# A nanobody against the FAD-binding domain of NdmD

The surface we are looking at is a stretch of beta strands bordered by loops, with hydrophobic patches lying among charged side chains. It belongs to the FAD-binding FR-type domain of the oxidoreductase NdmD from Pseudomonas putida.

The target sequence: PTHYICEVVTRTQETGDINSYWLKPIGYPLPAFSPGMHISITTPEGSIRQYSLVNGPDERESFIIGVKKEIQSRGGSRSMHEDVKVGTQLKVTLPRNGFPLV

The starting nanobody: EVQLVESGGGLVQPGGSLRLSCAASGFTASDYIIHWVRQAPGKGLEWIGRIFSKKKIGYAPSLKSLVTISRDNSKNTLYLQMNSLRAEDTATYYCVRLEFEHSFLLRAHWGQGTTVTVSS

Predicted starting complex, target first:
Amino acid sequence: PTHYICEVVTRTQETGDINSYWLKPIGYPLPAFSPGMHISITTPEGSIRQYSLVNGPDERESFIIGVKKEIQSRGGSRSMHEDVKVGTQLKVTLPRNGFPLV
Amino acid sequence: EVQLVESGGGLVQPGGSLRLSCAASGFTASDYIIHWVRQAPGKGLEWIGRIFSKKKIGYAPSLKSLVTISRDNSKNTLYLQMNSLRAEDTATYYCVRLEFEHSFLLRAHWGQGTTVTVSS
Repeated sequence: PTHYICEVVTRTQETGDINSYWLKPIGYPLPAFSPGMHISITTPEGSIRQYSLVNGPDERESFIIGVKKEIQSRGGSRSMHEDVKVGTQLKVTLPRNGFPLV
Repeated sequence: EVQLVESGGGLVQPGGSLRLSCAASGFTASDYIIHWVRQAPGKGLEWIGRIFSKKKIGYAPSLKSLVTISRDNSKNTLYLQMNSLRAEDTATYYCVRLEFEHSFLLRAHWGQGTTVTVSS
């Protein structure tokens, strides 16, 4: 598939302004990916944003992302914090791009 | 200005140990994911591990028993402890700050690297 519908299965507050979200694809196994890759998410606000995958090597059941809410944040990241809870479904693309060589 | 400065590299004998440092400035290191990667001469990048929080430290499986990543928040500095060093660990070691969200391609801040030479 070119995208997944993922369900949020866990939301964890890591800091006062950073949440982590665990996104499990519905109806498909998690595709392979490597450190430094990102996914694109259609946020509740409607914008498409790219979030880095933060999975450890053994965390292969869900995509894991961190989302930082800045005071000046508008749209995407704010809507992730405000409107995304356990059970929310999100449109998510396949993982792309690893660490860039310089 | 966001900066990462690696230090602690040098010449070390096989079987030895070395602790590398990554001094962060311009941001609070505990608010970001910091990766350690390395590049041996003539080779591609090899991911070593990363730290986000005390509970979210992960390592490449092949290196898991040989390395430890830690952070000293009072010094805004990350460490990579390496043990039982082998000639194949000779490389330039980098710490890398990945953004949680990026607006273009993957956005990362890289240090200049510190070189470790394991001579037999």

At the outset, the binder's CDR3 formed backbone hydrogen bonds with target Gln50 and Ser52. Binder Arg50 and Lys64 made salt bridges to target Glu59 and Asp58, respectively, and the framework tryptophans rested against target Phe99.

Each new design was made from the best one so far, which I will call the working design. Every structure I describe, and every gain, loss or tie, was computed rather than measured.

## CDR3 and the target strands

We begin with L98Q, at a CDR3 leucine that only grazed target Gly36 and Phe99. Scoring against the target placed it below the working design in predicted binding. No reliable pose emerged, so contacts cannot tell us why, though the position may prefer a nonpolar side chain.

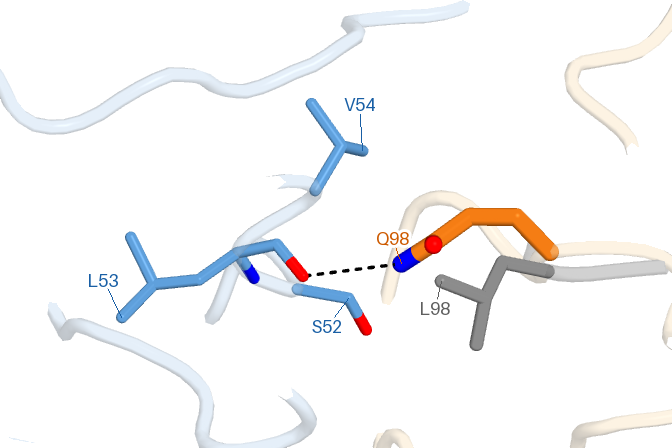
L98Q near target Ser52, Leu53 and Val54, with the old binder laid onto the new pose; old side chains are gray, new ones orange and target residues blue. Only one of the repeated predictions is pictured each time, with dashes for its possible hydrogen bonds; a bond that most other predictions lack is treated as absent in the text.

Next came E99D+H102Y. Binder Glu99 made a backbone hydrogen bond to target Ser52, while binder His102 packed against and hydrogen-bonded to target His38 and paired with the backbone of Gln50. Modeling suggested that the binder retained its affinity, and the working design stayed. The backbone bonds survived, and the tyrosine also reached target Gly98 and Phe99, to no net benefit.

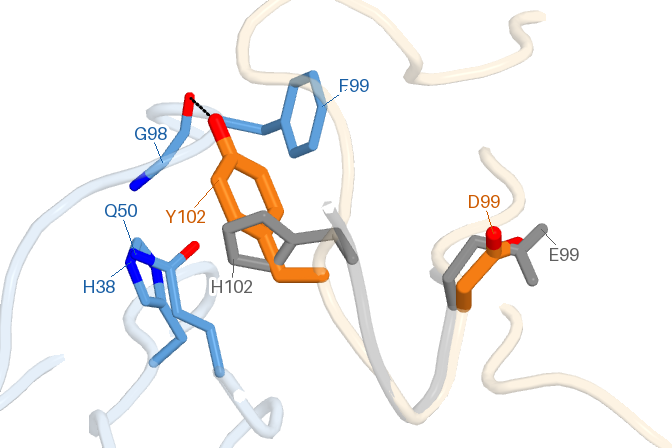
E99D+H102Y, with target His38, Gln50, Gly98 and Phe99.

H102I changed only that histidine beside target His38. Computationally, this binder bound slightly more favorably, and it became the working design. Isoleucine gave up the hydrogen bond to His38, but packed against both it and target Gln50 and kept the backbone pairing. Packing probably mattered more here than side-chain polarity.

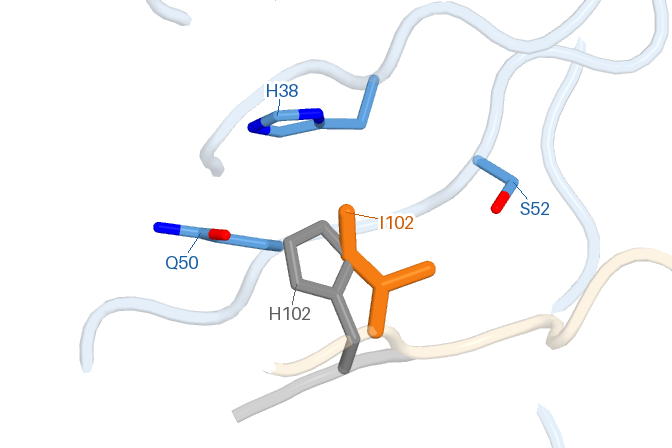
H102I, with target His38, Gln50 and Ser52.

In K54R+E101Y, the CDR2 lysine had rested on target Glu14, and the CDR3 glutamate had lain against target Tyr51 and formed a salt bridge with Arg49. The pair scored below the working design in predicted affinity. The arginine found no stable partner, while the tyrosine left target Arg49 and hydrogen-bonded to Glu70. Either mutation could have been responsible.

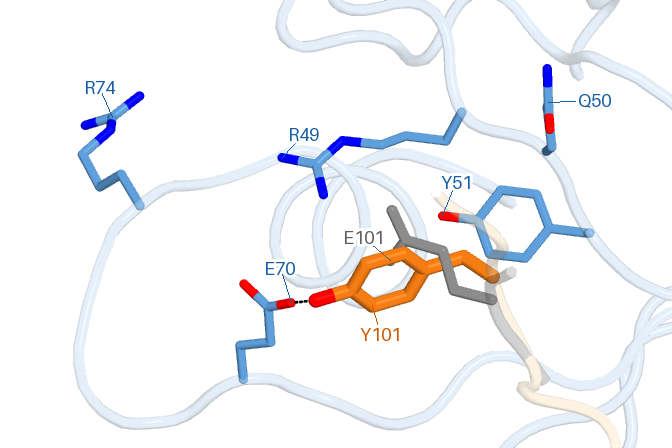
E101Y, with target Arg49, Tyr51, Glu70 and Arg74.

R107Q replaced a CDR3 arginine that hydrogen-bonded to target His38 and touched Asn97. In the model, affinity held steady. The glutamine instead packed against target Phe99 and bonded to its backbone, apparently an even trade.

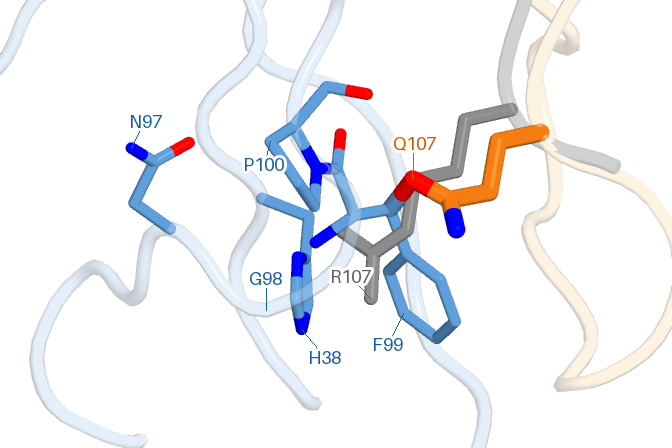
R107Q, with target His38, Asn97 and Phe99.

## CDR2 and CDR3, from target Glu14 to Arg49

S53H+E101Q altered a serine bonded to the backbone of target Glu14, along with the glutamate paired with target Arg49. The computed binding was comparable to that of the working design. The histidine kept the hydrogen bond and added packing on target Glu14 and Thr15. The glutamine stayed against target Arg49 and Tyr51 without a salt bridge, hinting that the charge was dispensable.

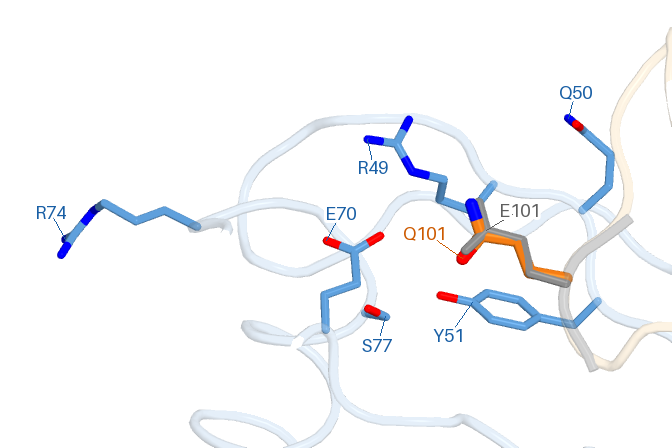
E101Q, with target Arg49, Gln50 and Tyr51.

K54P put proline in place of the lysine resting on target Glu14. The prediction placed it level with the working design. Proline made no lasting contact with the target, so the lysine probably contributed little, although new packing by binder Phe52 on target Trp22 and Ile64 may have compensated.

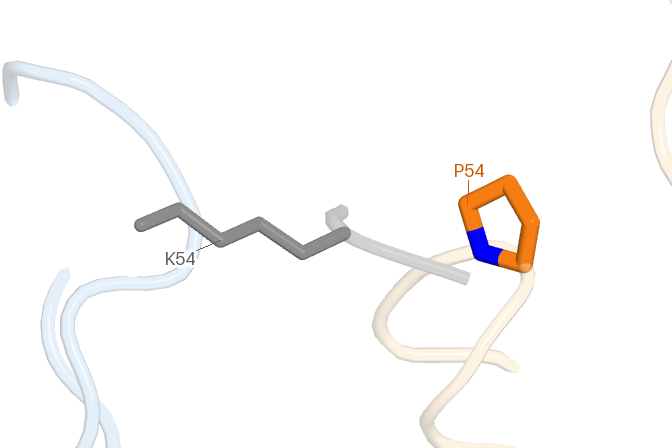
K54P, with the old binder laid onto the new pose and no target residue near enough to draw.

Now consider F52N+Y59N. Binder Phe52 lay against target Glu14 and Ser20, while binder Tyr59 had no consistent partner. Modeling indicated that affinity was preserved. Asn52 lost the ring's contacts, and Asn59 just brushed target Pro57. The binder shifted and its Lys54 formed a salt bridge with target Glu14, perhaps offsetting the lost packing.

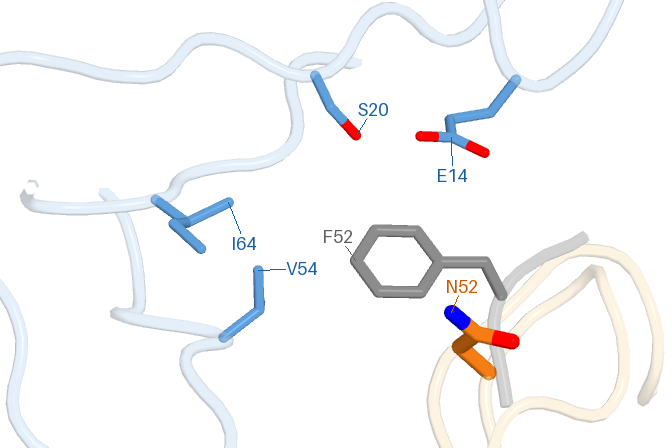
F52N, with target Glu14, Ser20, Val54 and Ile64.

I102F enlarged the side chain lying on target His38 and Gln50. Computationally, this binder bound about as well as the working design. The pose moved, but phenylalanine kept the same partners and backbone bond. The site seemed to have room for a ring without rewarding it over isoleucine.

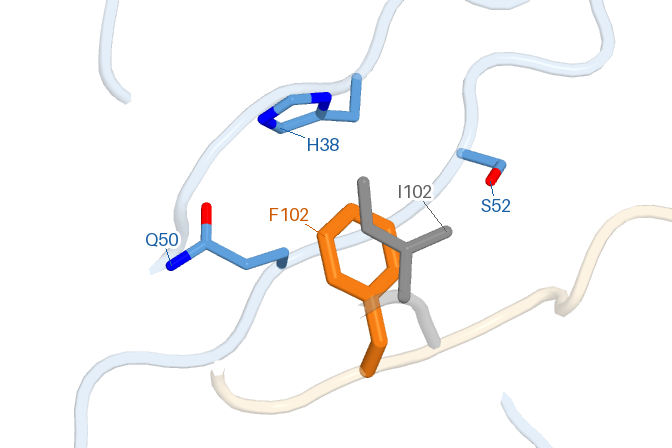
I102F, with target His38, Gln50 and Ser52.

F100L replaced a CDR3 ring that covered target Ile18 and Gly66, at a residue whose backbone paired with target Ser52. Its predicted binding fell below that of the working design. Leucine preserved all those contacts, so they do not explain the drop. Nearby, binder Leu98 lost its packing and binder Glu101 approached the like-charged target Glu70, which may have contributed.

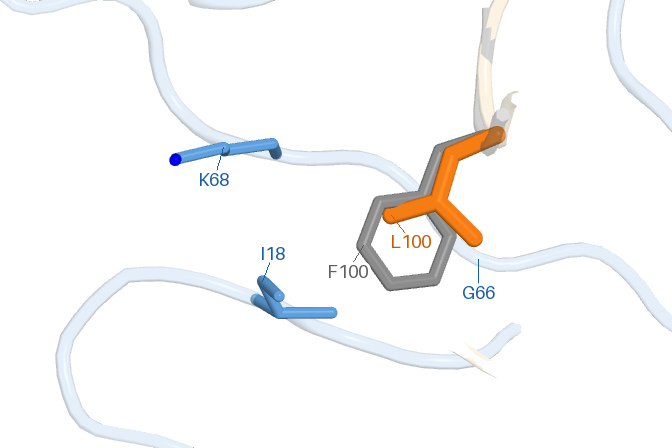
F100L, with target Ile18, Gly66 and Lys68.

E101S shortened the glutamate that lay on target Tyr51 and paired with Arg49. The modeled binder kept its affinity. In a shifted pose, serine hydrogen-bonded to that arginine and still touched the tyrosine. As with glutamine, a neutral polar residue appeared to be enough.

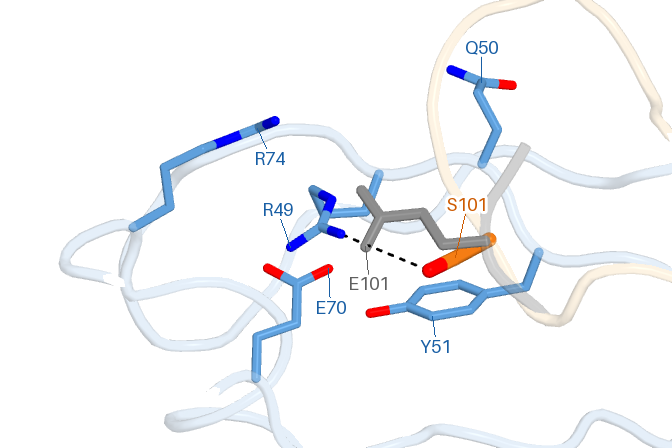
E101S, with target Arg49, Gln50 and Tyr51.

F52H+K54M changed two CDR2 residues that touched target Glu14, the phenylalanine also meeting Ser20. By calculation, it bound comparably to the working design, which still carried only H102I. The pose shifted, histidine settled on target Val54, and methionine found no regular contact. The original packing on Glu14 again looked replaceable.

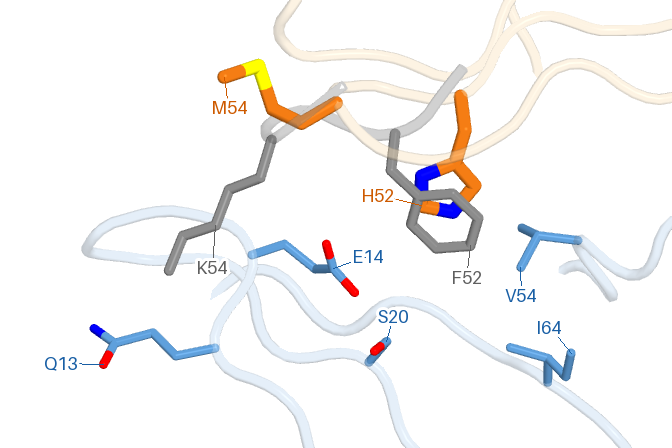
F52H+K54M, with target Gln13, Glu14, Ser20, Val54 and Ile64.

## The CDR3 backbone at target Ser52

E99T returned to the glutamate whose contact with the target was a backbone hydrogen bond to Ser52. Scoring put its expected affinity below the working design's. The bond remained, but binder Ile102 came away from target His38. Threonine branches close to the backbone, and that may have disturbed the way the loop lay.

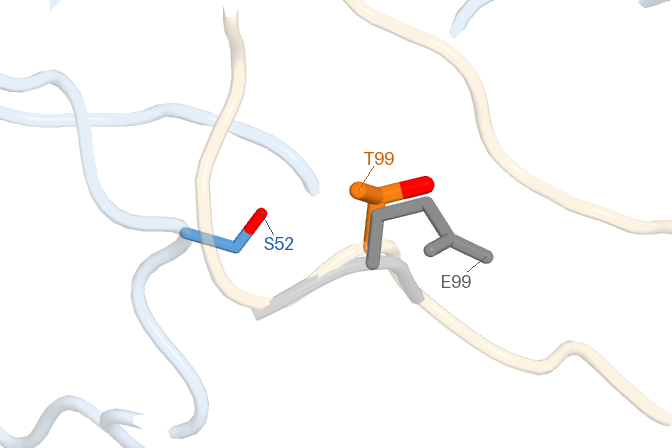
E99T, with target Ser52.

E99A cut the same side chain back to a methyl group. Modeling suggested a large gain in affinity, and this became the working design, carrying E99A+H102I. The backbone bond to target Ser52 persisted, while modest contacts came and went elsewhere, none clearly accounting for so large an effect.

Aspartate had tied, in a double mutant, and threonine had lost ground, so removing the charge was not sufficient. My inference is that a small, unbranched, uncharged residue let this backbone sit more comfortably on the target.

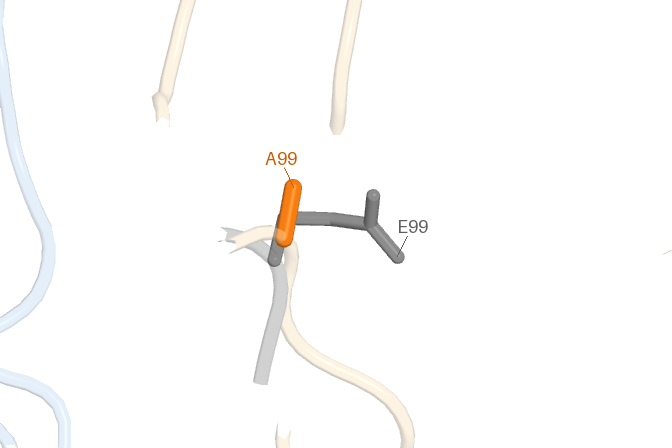
E99A, with no target residue near enough to draw.

## Around target Val54 and the neighboring loops

In this working design, binder Phe52 rested on target Val54, and F52W gave it a larger ring. Computationally, the mutant bound less favorably. Yet tryptophan kept Val54 and also reached target Glu14, Ser20, Trp22 and Ile64. Its bulk may have displaced its neighbors, since binder Ser53 lost its packing on target Glu14, as did binder Asp31 on target Lys68.

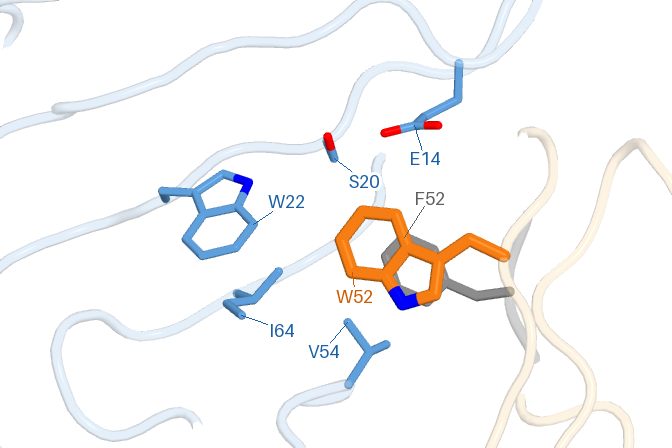
F52W, with target Glu14, Ser20, Trp22, Val54 and Ile64.

F52R exchanged that same ring on target Val54 for a long, positively charged side chain. Predicted binding landed far below the working design's. There was no trustworthy pose to inspect. Since asparagine and histidine had been tolerated in double mutants, I suspect that size and charge together suited this partly hydrophobic patch poorly.

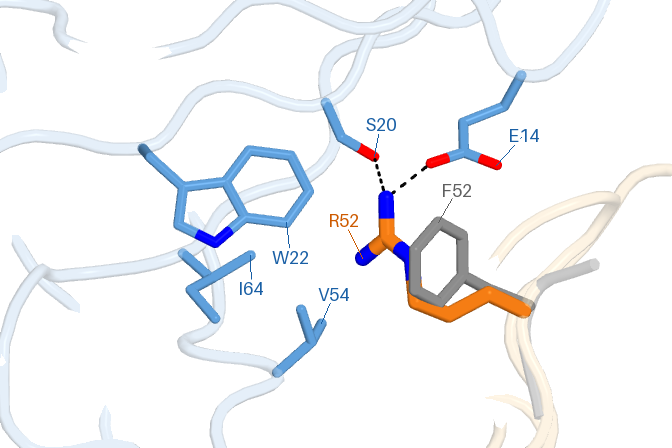
F52R near target Glu14, Trp22, Val54 and Ile64, with the old binder laid onto the new pose.

S30Y+H35Y takes us to CDR1, where the serine skimmed target Ile18 and the histidine touched target Leu101. According to the model, the binder lost affinity. Tyr30 met target Thr15, while Tyr35 packed against target Pro35, Gly36 and Phe99 and bonded to the backbones of Gly36 and Leu53. However, the salt bridge from binder Lys64 to target Asp58 disappeared. Accommodating the rings may have cost more than they returned, though neither can be singled out.

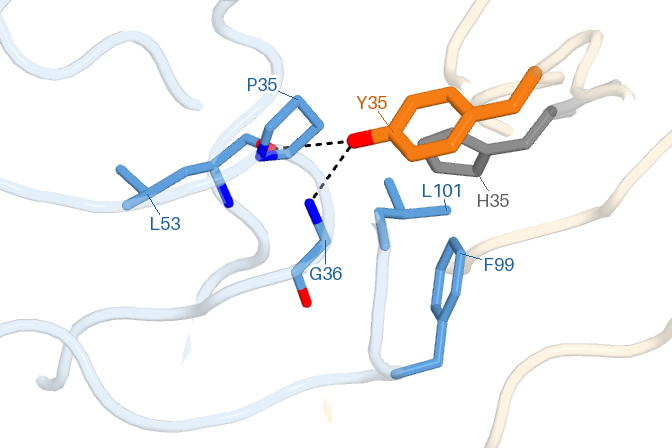
H35Y, with target Pro35, Gly36, Leu53, Phe99 and Leu101.

## The patches at target His38, Trp22 and Ile18

In I102F+L106P, the isoleucine had been packed against target His38, Ser52 and Phe99, and the leucine had lightly touched Phe99. Computed binding was on a par with the working design, which was kept. Phenylalanine lay on target His38 and Gln50 with the backbone bond intact, and proline also met His38. One nonpolar arrangement seemed to substitute for another.

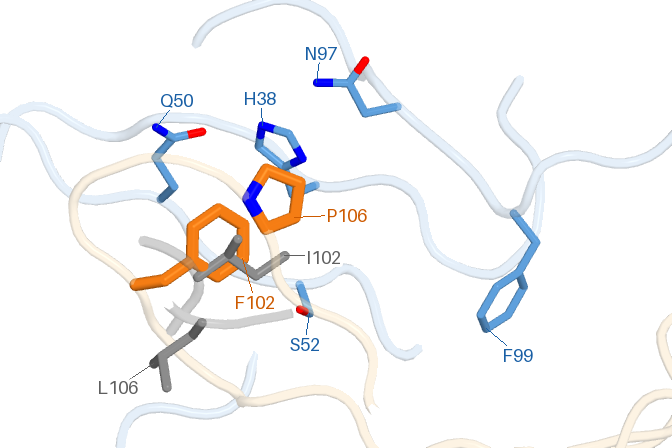
I102F+L106P, with target His38, Gln50, Ser52, Asn97 and Phe99.

K56L+F100L combined mutations in CDR2 and CDR3. Binder Lys56 had touched target Trp22 and formed a salt bridge with Glu14, while binder Phe100 covered target Ile18 and Gly66. Scoring placed the pair above the working design in predicted affinity, and both were carried forward.

Leu56 gave up the salt bridge and packed against target Trp22 and Ile64, while Leu100 kept the phenylalanine's contacts. A better hydrophobic match at position 56 is a plausible reason, given that F100L alone had fared worse. But that comparison preceded E99A, and K56L was never tried alone, so the credit belongs to the pair.

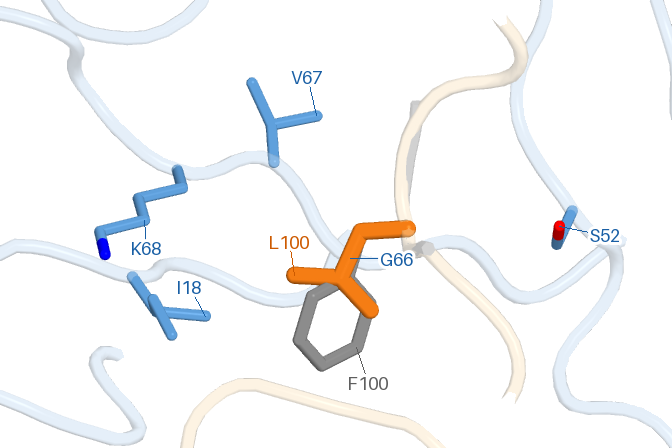
F100L, with target Ile18, Ser52, Gly66, Val67 and Lys68.

## The interface as a whole

The best design overall carried K56L+E99A+F100L+H102I. It was predicted to bind far better than the starting nanobody, with a confidently modeled interface.

Its sequence: EVQLVESGGGLVQPGGSLRLSCAASGFTASDYIIHWVRQAPGKGLEWIGRIFSKKLIGYAPSLKSLVTISRDNSKNTLYLQMNSLRAEDTATYYCVRLALEISFLLRAHWGQGTTVTVSS

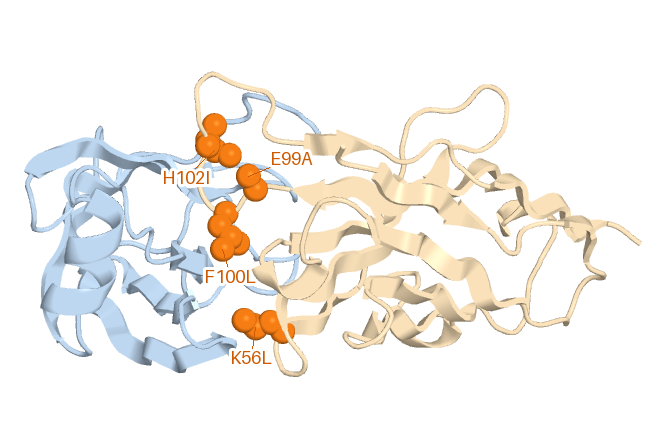
The final complex, with the target pale blue, the binder pale orange and the mutated side chains as orange spheres.

So what did this target want from a binder? The predictions favored a CDR3 whose backbone bonded to target Ser52 and Gln50 through binder positions 99, 100 and 102. Along that stretch, they favored alanine at 99, a hydrophobic residue at 100 over target Ile18 and Gly66, and isoleucine or phenylalanine at 102 against target His38. Leucine at 100 came out ahead only alongside Leu56 and Ala99. Position 101 accepted glutamate, glutamine or serine beside target Arg49.

In CDR2, the preferred design placed leucine at 56 against target Trp22 and Ile64 and kept phenylalanine at 52. It also retained binder Ile33 on target Val54, binder Trp47 on target Pro35, and the salt bridges from binder Arg50 and Lys64 to target Glu59 and Asp58, though those binder positions were never varied.

The predictions argued against glutamine at binder position 98, threonine at 99, tryptophan and especially arginine at 52, and the pairs S30Y+H35Y and K54R+E101Y. On this surface, they favored compact, well-matched side chains around an intact backbone pairing over larger ones that simply touched more of the target.